An antibody Fv against a sigma-70 region 4 protein

The starting design was an antibody Fv that sat against a largely helical surface of an RNA polymerase sigma-70 region 4 domain-containing protein from Peptostreptococcaceae. Every structure and outcome described here was computed, so all statements about binding are predictions and none are measurements.

Target sequence: MTEEMTDIKKMEELFKKYRMLKNEIEGINISIKHIGQRGMEYSGMPQATGISDKVQKNYNELEKLKREKFDKEIEIEQVDNMLKLLTEEEYKIIKLRYFDQLEIVKVASKTNMHINTYYNKRAIIFDKIIPYAKYFKLIK

Starting Fv: VH: EVKLVESEGGLVQPGSSMKFSCTASGFTFSSYSMAWVRQVPGKGLEWVANIGADGGSTDYLDSLKSRFIISRDNAKNILYLQMSSLKSEDTATYYCARKGKVRPAFYWGQGTTLTVSS VL: DIVMTQSQKFMSTSVGDRVSVTCKASQNIFTDLAWYQQKPGQSPKALIYSASFRASGVPDRFTGSGSGTDFTLTINNVQSEDLAYFCQQLDDTPYTFGGGTKLEIK

In silico complex, binder last:
């Protein structure tokens, strides 16, 4: 049975995807570094049976990873543009809660607010960004 | 292009007061927190003060909060640092900086030099 | 206050080398770290924000990594400039800086 998510829950899933994309880019950067080191090893080897195939395979893998990274960076940029609608205070609330994954009590403490104030501010934040997210189809 | 231009520095005697200004352009000034950072010759960077986008929240390095006042004029796009009871240890290059929101880093002006010496 | 430590003040290197500059935070700052380059007589320039993302116009030979307390700026294909690199935490005020690392090109 498929249950329709509220707009708030859709935004929360978007923020989870955003955080995961950032983590995935870090992993891709590590892989690209590894491939660069391997390519240096190949450039020092004599031309032997199979070495030109290894060089081509290494290049193809690098290009695939660069394309994947680029696509993920574009997805992040779309969300970044949405988040520019927020004030610094509003953005800090989103960052602490959804990107740093702090419990609401700790978010409230780090921002010197009562927990009831947190929920009011979250409502204001989502009122600002949900229309943008729907217009650009970041959520359905 | 983001541009931050600090006012001219100077040579002052201990106990004097000085006010720096920083003129901002190329971004919506009233949407960003701003900061002052100083660099003592031969030493590292030291965050001095921060002011929220609307000017309502300020924060200072504890050792400076009794002598330094950060303020802003959002109509003119100017950040200020008022410094009083200046000491020789306040000798430094002072940088105006914009604090990024979504891409958090400081984005720096050219810097201006204060020399406090008898 | 969050103390940021760059344990190496100076690092000798050669043009074309790969260098790693380290930065350690006294407590968990998640990924709230920026890296700056400062050339002699110039103001700092942002290289990396959020520990691992390049600022606009920064070449891909600069990469950042790490989270929590341990962070690394990796510089591939070092150029022939005498440069300083600083980390900064942006988790909480005061927004403290590392002491800096200066590359000495031999």
């Amino acid at each position: 049975m498929t249950e329709e998510m509220t707009d708030i829950k859709k935004m929360e899933e978007l923020f989870k995807k955003y955080r995961m994309l950032k983590n995935e880019i870090e992993g891709i950067n590590i892989s690209i570094k590894h491939i660069g080191q391997r390519g240096m090893e190949y450039s020092g080897m004599p031309q032997a049976t199979g070495i030109s195939d290894k060089v081509q395979k290494n290049y193809n893998e690098l290009e695939k990873l660069k394309r994947e990274k680029f696509d993920k960076e574009i997805e992040i940029e779309q969300v970044d543009n949405m988040l520019k609608l927020l004030t610094e205070e509003e953005y800090k609330i989103i960052k602490l809660r959804y990107f740093d994954q702090l419990e609401i009590v700790k978010v409230a403490s780090k921002t010197n607010m009562h927990i009831n104030t947190y929920y009011n501010k979250r409502a204001i934040i989502f009122d600002k960004i949900i229309p943008y997210a729907k217009y650009f189809k970041l959520i359905k | 292009e983001v541009k931050l231009v600090e006012s001219e520095g100077g040579l002052v005697q201990p106990g004097s007061s000085m006010k720096f200004s920083c003129t901002a352009s190329g971004f919506t000034f009233s949407s960003y927190s701003m900061a002052w950072v100083r660099q003592v010759p031969g030493k590292g960077l030291e965050w001095v003060a921060n002011i929220g986008a609307d000017g309502g929240s300020t924060d200072y390095l504890d050792s400076l909060k009794s002598r330094f006042i950060i303020s802003r004029d959002n109509a003119k796009n100017i950040l200020y640092l008022q410094m009083s009871s200046l000491k020789s240890e306040d000798t430094a290059t002072y940088y105006c900086a914009r604090k990024g929101k979504v891409r958090p880093a400081f984005y720096w002006g050219q810097g201006t030099t204060l020399t406090v010496s008898s | 206050d969050i103390v940021m430590t760059q344990s190496q003040k100076f690092m000798s290197t050669s043009v074309g080398d790969r260098v790693s500059v380290t930065c350690k935070a006294s407590q968990n700052i998640f990924t709230d770290l920026a890296w700056y380059q400062q050339k002699p007589g110039q103001s700092p320039k942002a290289l990396i924000y959020s520990a691992s993302f390049r600022a606009s116009g920064v070449p891909d030979r600069f990469t950042g990594s790490g989270s929590g307390t341990d962070f690394t700026l990796t510089i591939n294909n070092v150029q022939s400039e005498d440069l300083a690199y600083f980390c900064q935490q942006l988790d909480d005020t005061p927004y403290t800086f590392g002491g800096g690392t200066k590359l000495e090109i031999k």

Residues are numbered sequentially along each chain. Heavy-chain CDR-H3 lay across target Asp80, Leu83, Lys84, Leu86, Glu88 and Tyr91, with CDR-H1 also reaching Glu88. On the light chain, CDR-L1 met target Lys95, Asp100 and Leu102, CDR-L2 met Lys22 and Ile25, and CDR-L3 reached Lys110. Each mutant was compared with its parent, the best design up to that point.

Light-chain F30W enlarged a CDR-L1 phenylalanine that rested on target Asp100 and Leu102. The substitution was expected to hurt. The mutant could not be placed reliably on the target, perhaps because the indole was too bulky for that spot.

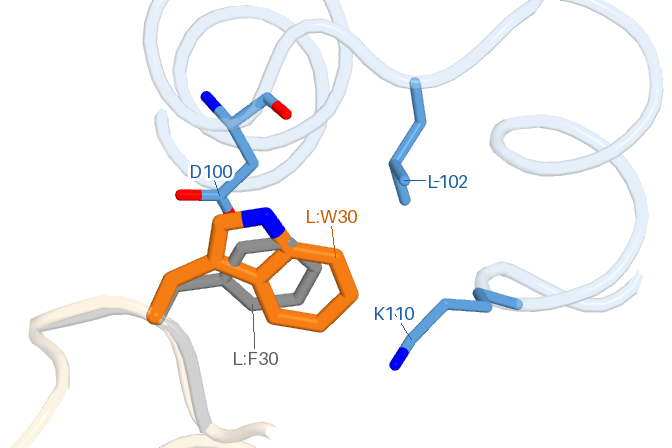
Light-chain F30W overlaid on the parent's pose near target Asp100, Leu102 and Lys110, with the old side chain gray, the new one orange and target residues blue. Dashes in these pictures mark polar contacts in a single prediction; the text counts only contacts that most of the models share.

Heavy-chain S33D and V102G came together. Ser33 had hydrogen-bonded to target Glu88, and Val102 had packed against target Asp80, Leu83 and Tyr91. The pair was expected to hurt, and its pose was uncertain. Either a carboxylate beside Glu88 or the loss of the valine's packing could have been responsible.

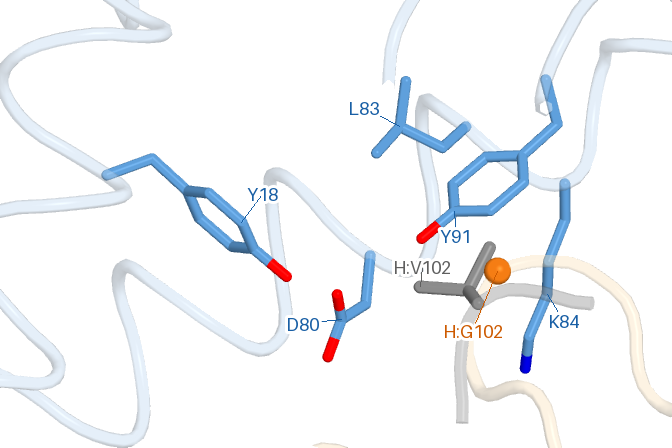
Heavy-chain V102G with target Asp80, Leu83, Lys84 and Tyr91.

Heavy-chain S33E changed only that CDR-H1 serine, the hydrogen-bonding partner of target Glu88. Glutamate was expected to hurt, and no dependable pose emerged. Repulsion between the two acids was a likely cause.

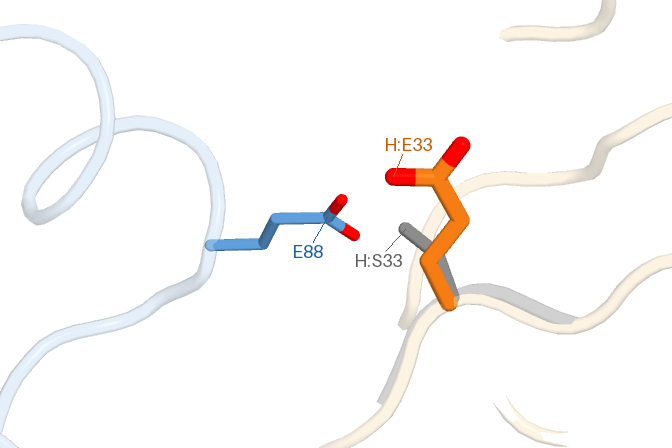
Heavy-chain S33E overlaid on the parent's pose beside target Glu88.

Heavy-chain K99W removed a lysine salt-bridged to target Glu88, while light-chain F30I replaced the ring on target Asp100 and Leu102. Together they were expected to hurt. With the binding mode unresolved, the lost charge pair and the altered packing were both plausible reasons.

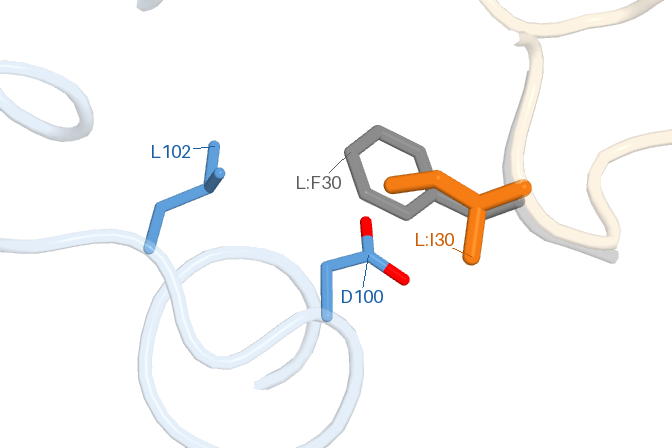
Light-chain F30I overlaid on the parent's pose near target Asp100 and Leu102.

Light-chain F53L altered the CDR-L2 residue lying against target Lys22 and Ile25. This was expected to hurt. The complex was poorly defined, though the shorter, branched leucine may have fitted that surface less well.

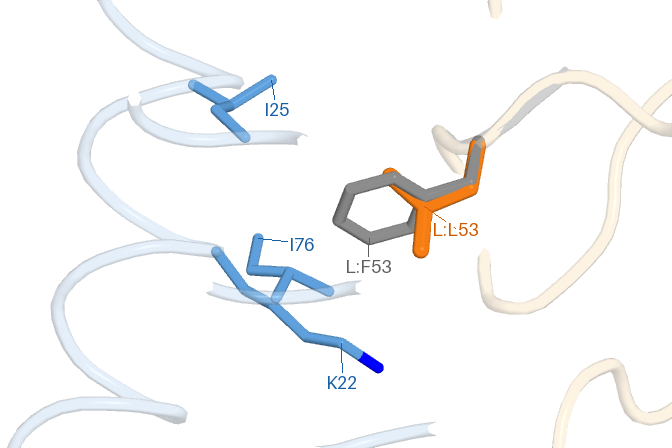
Light-chain F53L overlaid on the parent's pose near target Lys22, Ile25 and Ile76.

Heavy-chain S33V took away the hydroxyl next to target Glu88. It was expected to make little difference, and the parent stayed. Valine packed against Glu88 in place of the hydrogen bonds, while heavy-chain Arg103 came close to target Lys84. A small, uncharged side chain apparently sufficed.

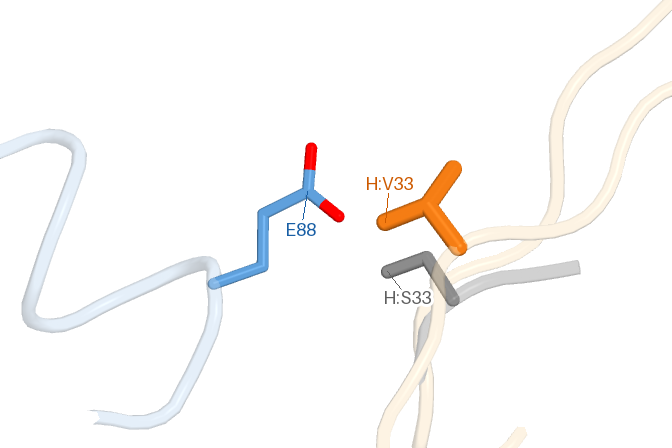
Heavy-chain S33V beside target Glu88.

Light-chain F53M and D91Y replaced the phenylalanine on target Lys22 and Ile25 and a CDR-L3 aspartate salt-bridged to target Lys110. The combination was expected to help and became the parent. Met53 packed on target Ile76, Tyr91 lay against Lys110, and light-chain Asp92 took over the salt bridge. A flexible hydrophobic chain and a preserved charge pair could both have contributed, but this mutant could not separate them.

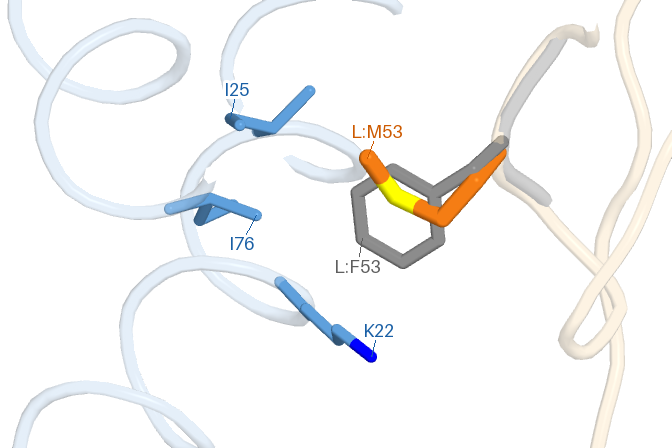
Light-chain F53M with target Lys22, Ile25 and Ile76.

Light-chain F30R and R54Y changed the ring on target Asp100 and Leu102 and an arginine close to the like charge of target Lys69. They were expected to hurt badly. No trustworthy pose remained, so any benefit from easing that repulsion was hidden, and neither substitution could be blamed alone.

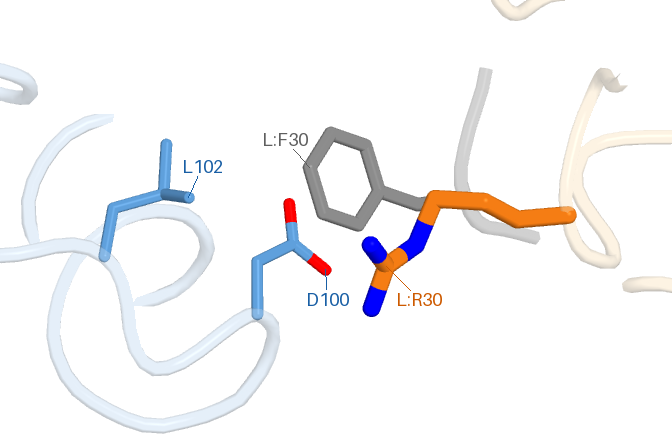
Light-chain F30R with target Asp100 and Leu102.

Light-chain Y91D restored aspartate where tyrosine had packed on target Lys110. The expected effect was negligible, and Tyr91 was kept. Asp91 only grazed Lys110, light-chain Asp92 lost its salt bridge, and light-chain Met53 added contact with target Lys22. Since this mutant differed from the start only by F53M, the methionine probably supplied much of the earlier gain.

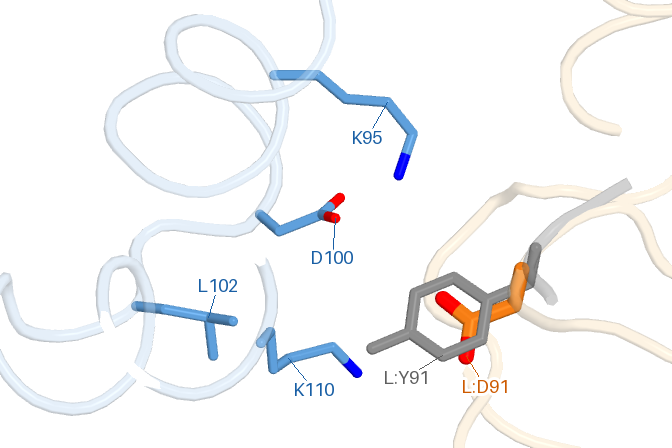
Light-chain Y91D with target Lys95, Asp100, Leu102 and Lys110.

Light-chain S52R lengthened a CDR-L2 serine that had no consistent contact with the target. Arginine was expected to help and was carried forward. It hydrogen-bonded to target Asn23 and lay along target Glu26, forming a salt bridge. Light-chain Met53 also touched target Lys22, and heavy-chain Arg103 neared target Lys84. The gain probably came from reaching polar helix residues that serine was too short to use.

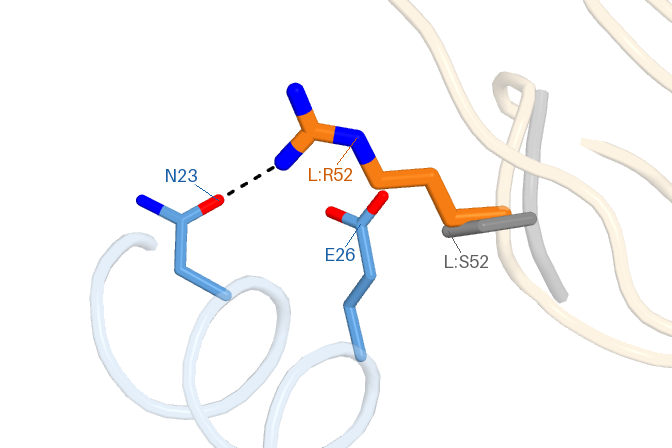
Light-chain S52R with target Asn23 and Glu26.

Light-chain S50A trimmed a CDR-L2 serine that just brushed target Lys22. Alanine was expected to hurt. It made no lasting contact, and heavy-chain Lys101 lost its hydrogen bond to the backbone of target Lys84. The serine's faint contact hardly explained this, so the effect may have been indirect.

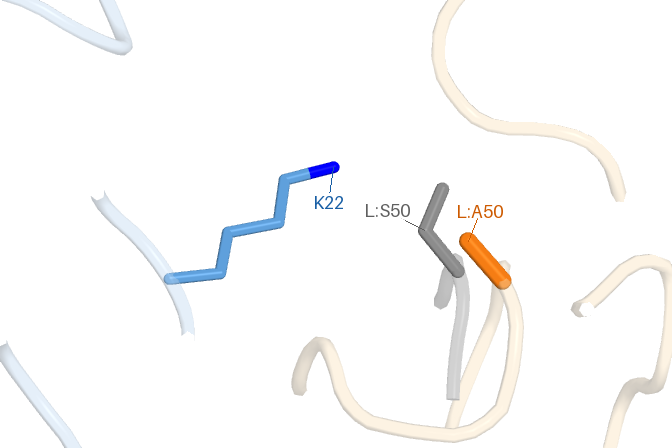
Light-chain S50A beside target Lys22.

Heavy-chain K101G removed a CDR-H3 side chain that packed on target Glu88 and Tyr91, from a residue that also hydrogen-bonded to the backbone of target Lys84 and Leu86. This was expected to hurt severely, and the Fv found no convincing placement. Glycine presumably left that surface uncovered and may have loosened the loop.

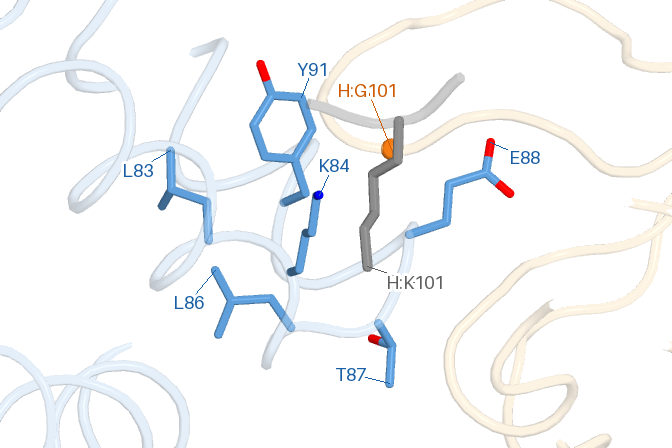
Heavy-chain K101G with target Lys84, Leu86, Glu88 and Tyr91.

Heavy-chain S33F replaced the serine hydrogen-bonded to target Glu88, and light-chain D32S removed an aspartate paired with target Lys95 but close to target Asp100. The two were expected to hurt greatly. The pose was unreliable, and either crowding at Glu88 or the missing salt bridge might have been the cause.

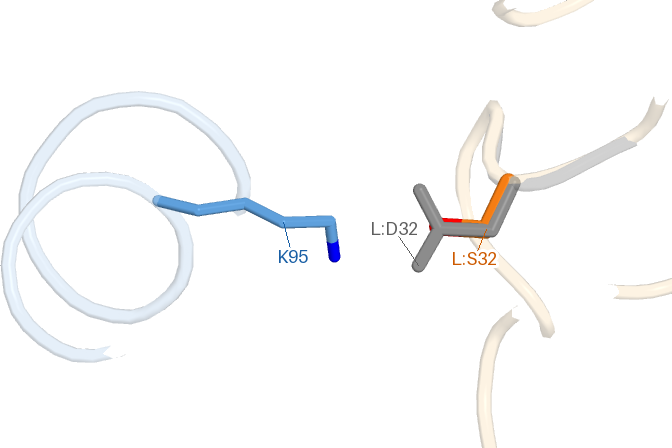
Light-chain D32S overlaid on the parent's pose beside target Lys95.

Light-chain F30L put a smaller, aliphatic group in place of the ring on target Asp100 and Leu102. It was expected to hurt considerably. Leucine kept Asp100 but lost Leu102; farther away, light-chain Met53 left target Ile76 and heavy-chain Arg103 moved off target Lys84. With tryptophan also disfavored, the site seemed to need phenylalanine's particular size and shape.

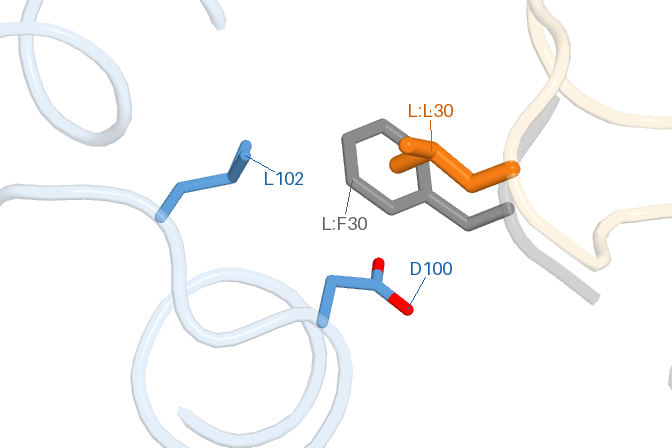
Light-chain F30L with target Asp100 and Leu102.

Heavy-chain D54Y altered a CDR-H2 residue with no regular target contact, and heavy-chain K101A shortened the lysine spanning target Lys84, Leu86, Glu88 and Tyr91. This mutant was expected to hurt substantially and had no well-defined pose. Lost packing at position 101 would fit the glycine result, although the tyrosine's part was unknown.

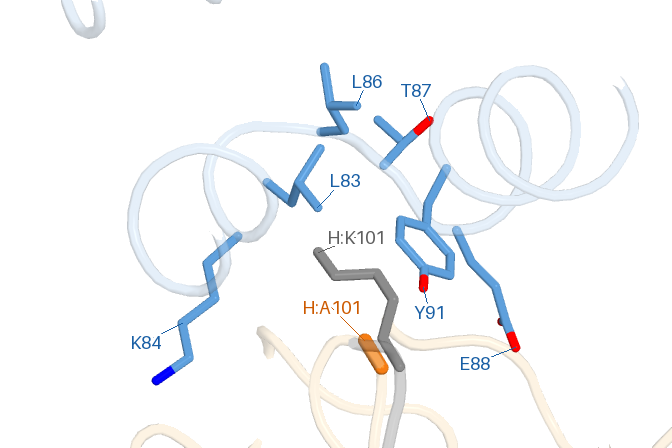
Heavy-chain K101A overlaid on the parent's pose near target Lys84, Leu86, Glu88 and Tyr91.

Light-chain Y91E put an acid in place of the tyrosine lying against target Lys110. The change was expected to hurt a great deal, even though Glu91 formed a salt bridge with that lysine. The contacts did not explain this, and since aspartate had been tolerated in an earlier parent, negative charge alone seemed an unlikely reason.

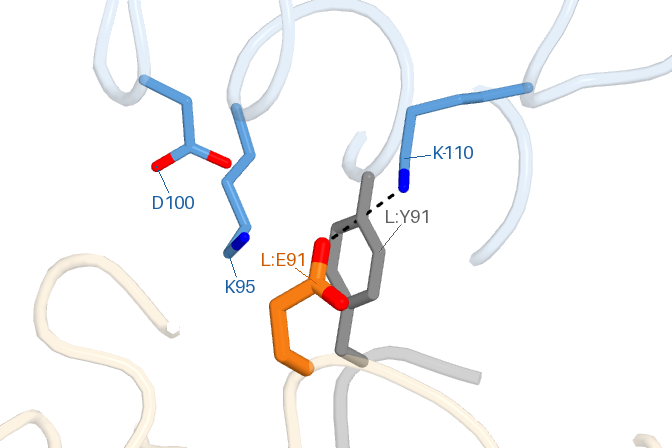
Light-chain Y91E with target Lys95, Asp100 and Lys110.

Heavy-chain K101W exchanged the lysine that bonded to the backbone of target Lys84 and Leu86 and packed on Glu88 and Tyr91. Tryptophan was expected to help and was kept. It retained the Leu86 hydrogen bond and the packing on Glu88 and Tyr91, without the bond to Lys84. A broad ring probably covered this patch better, and positive charge appeared dispensable.

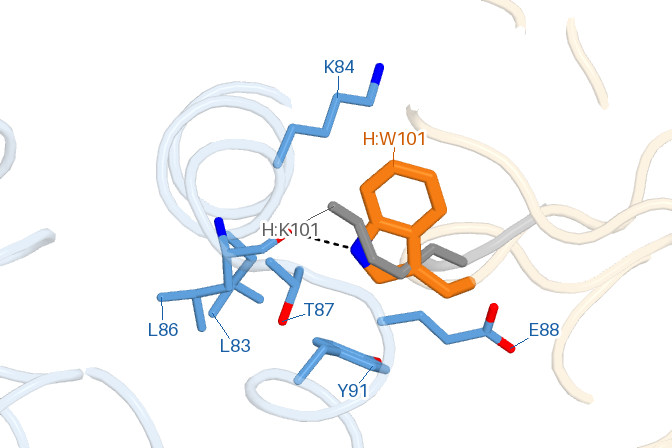
Heavy-chain K101W with target Lys84, Leu86, Glu88 and Tyr91.

That mutant was the best design overall, combining heavy-chain K101W with light-chain S52R, F53M and D91Y. It was predicted to be far better than the start, with a confidently modelled interface.

Final Fv: VH: EVKLVESEGGLVQPGSSMKFSCTASGFTFSSYSMAWVRQVPGKGLEWVANIGADGGSTDYLDSLKSRFIISRDNAKNILYLQMSSLKSEDTATYYCARKGWVRPAFYWGQGTTLTVSS VL: DIVMTQSQKFMSTSVGDRVSVTCKASQNIFTDLAWYQQKPGQSPKALIYSARMRASGVPDRFTGSGSGTDFTLTINNVQSEDLAYFCQQLYDTPYTFGGGTKLEIK

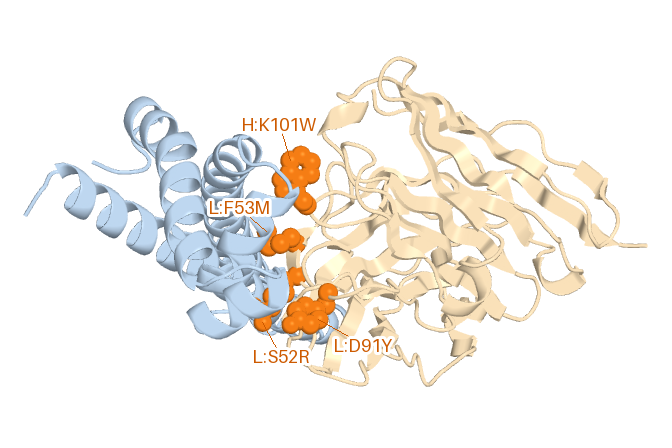
The final complex, with the target pale blue, the Fv pale orange and side chains that differ from the start as orange spheres.

On the heavy chain, the predictions favored a large side chain at position 101, best of all tryptophan, covering target Glu88 and Tyr91 and hydrogen-bonding to the Leu86 backbone. Position 33, beside Glu88, suited a small neutral residue such as serine or valine. Lys99 paired with target Glu88, Arg103 paired with target Asp80, and Val102 packed around target Leu83, although none of these was tested alone.

On the light chain, they favored phenylalanine at 30 against target Asp100 and Leu102, serine at 50, arginine at 52 for target Asn23 and Glu26, and methionine at 53 against target Lys22 and Ile76. Tyrosine or aspartate served at 91. In the final model, Asp32, Arg54 and Asp92 formed salt bridges with target Lys95, Glu73 and Lys110, respectively.

The predictions argued against an acid at heavy-chain 33, stripping the side chain from heavy-chain 101, resizing light-chain Phe30, leucine at light-chain 53, and glutamate at light-chain 91, where even a modelled salt bridge did not make a better design.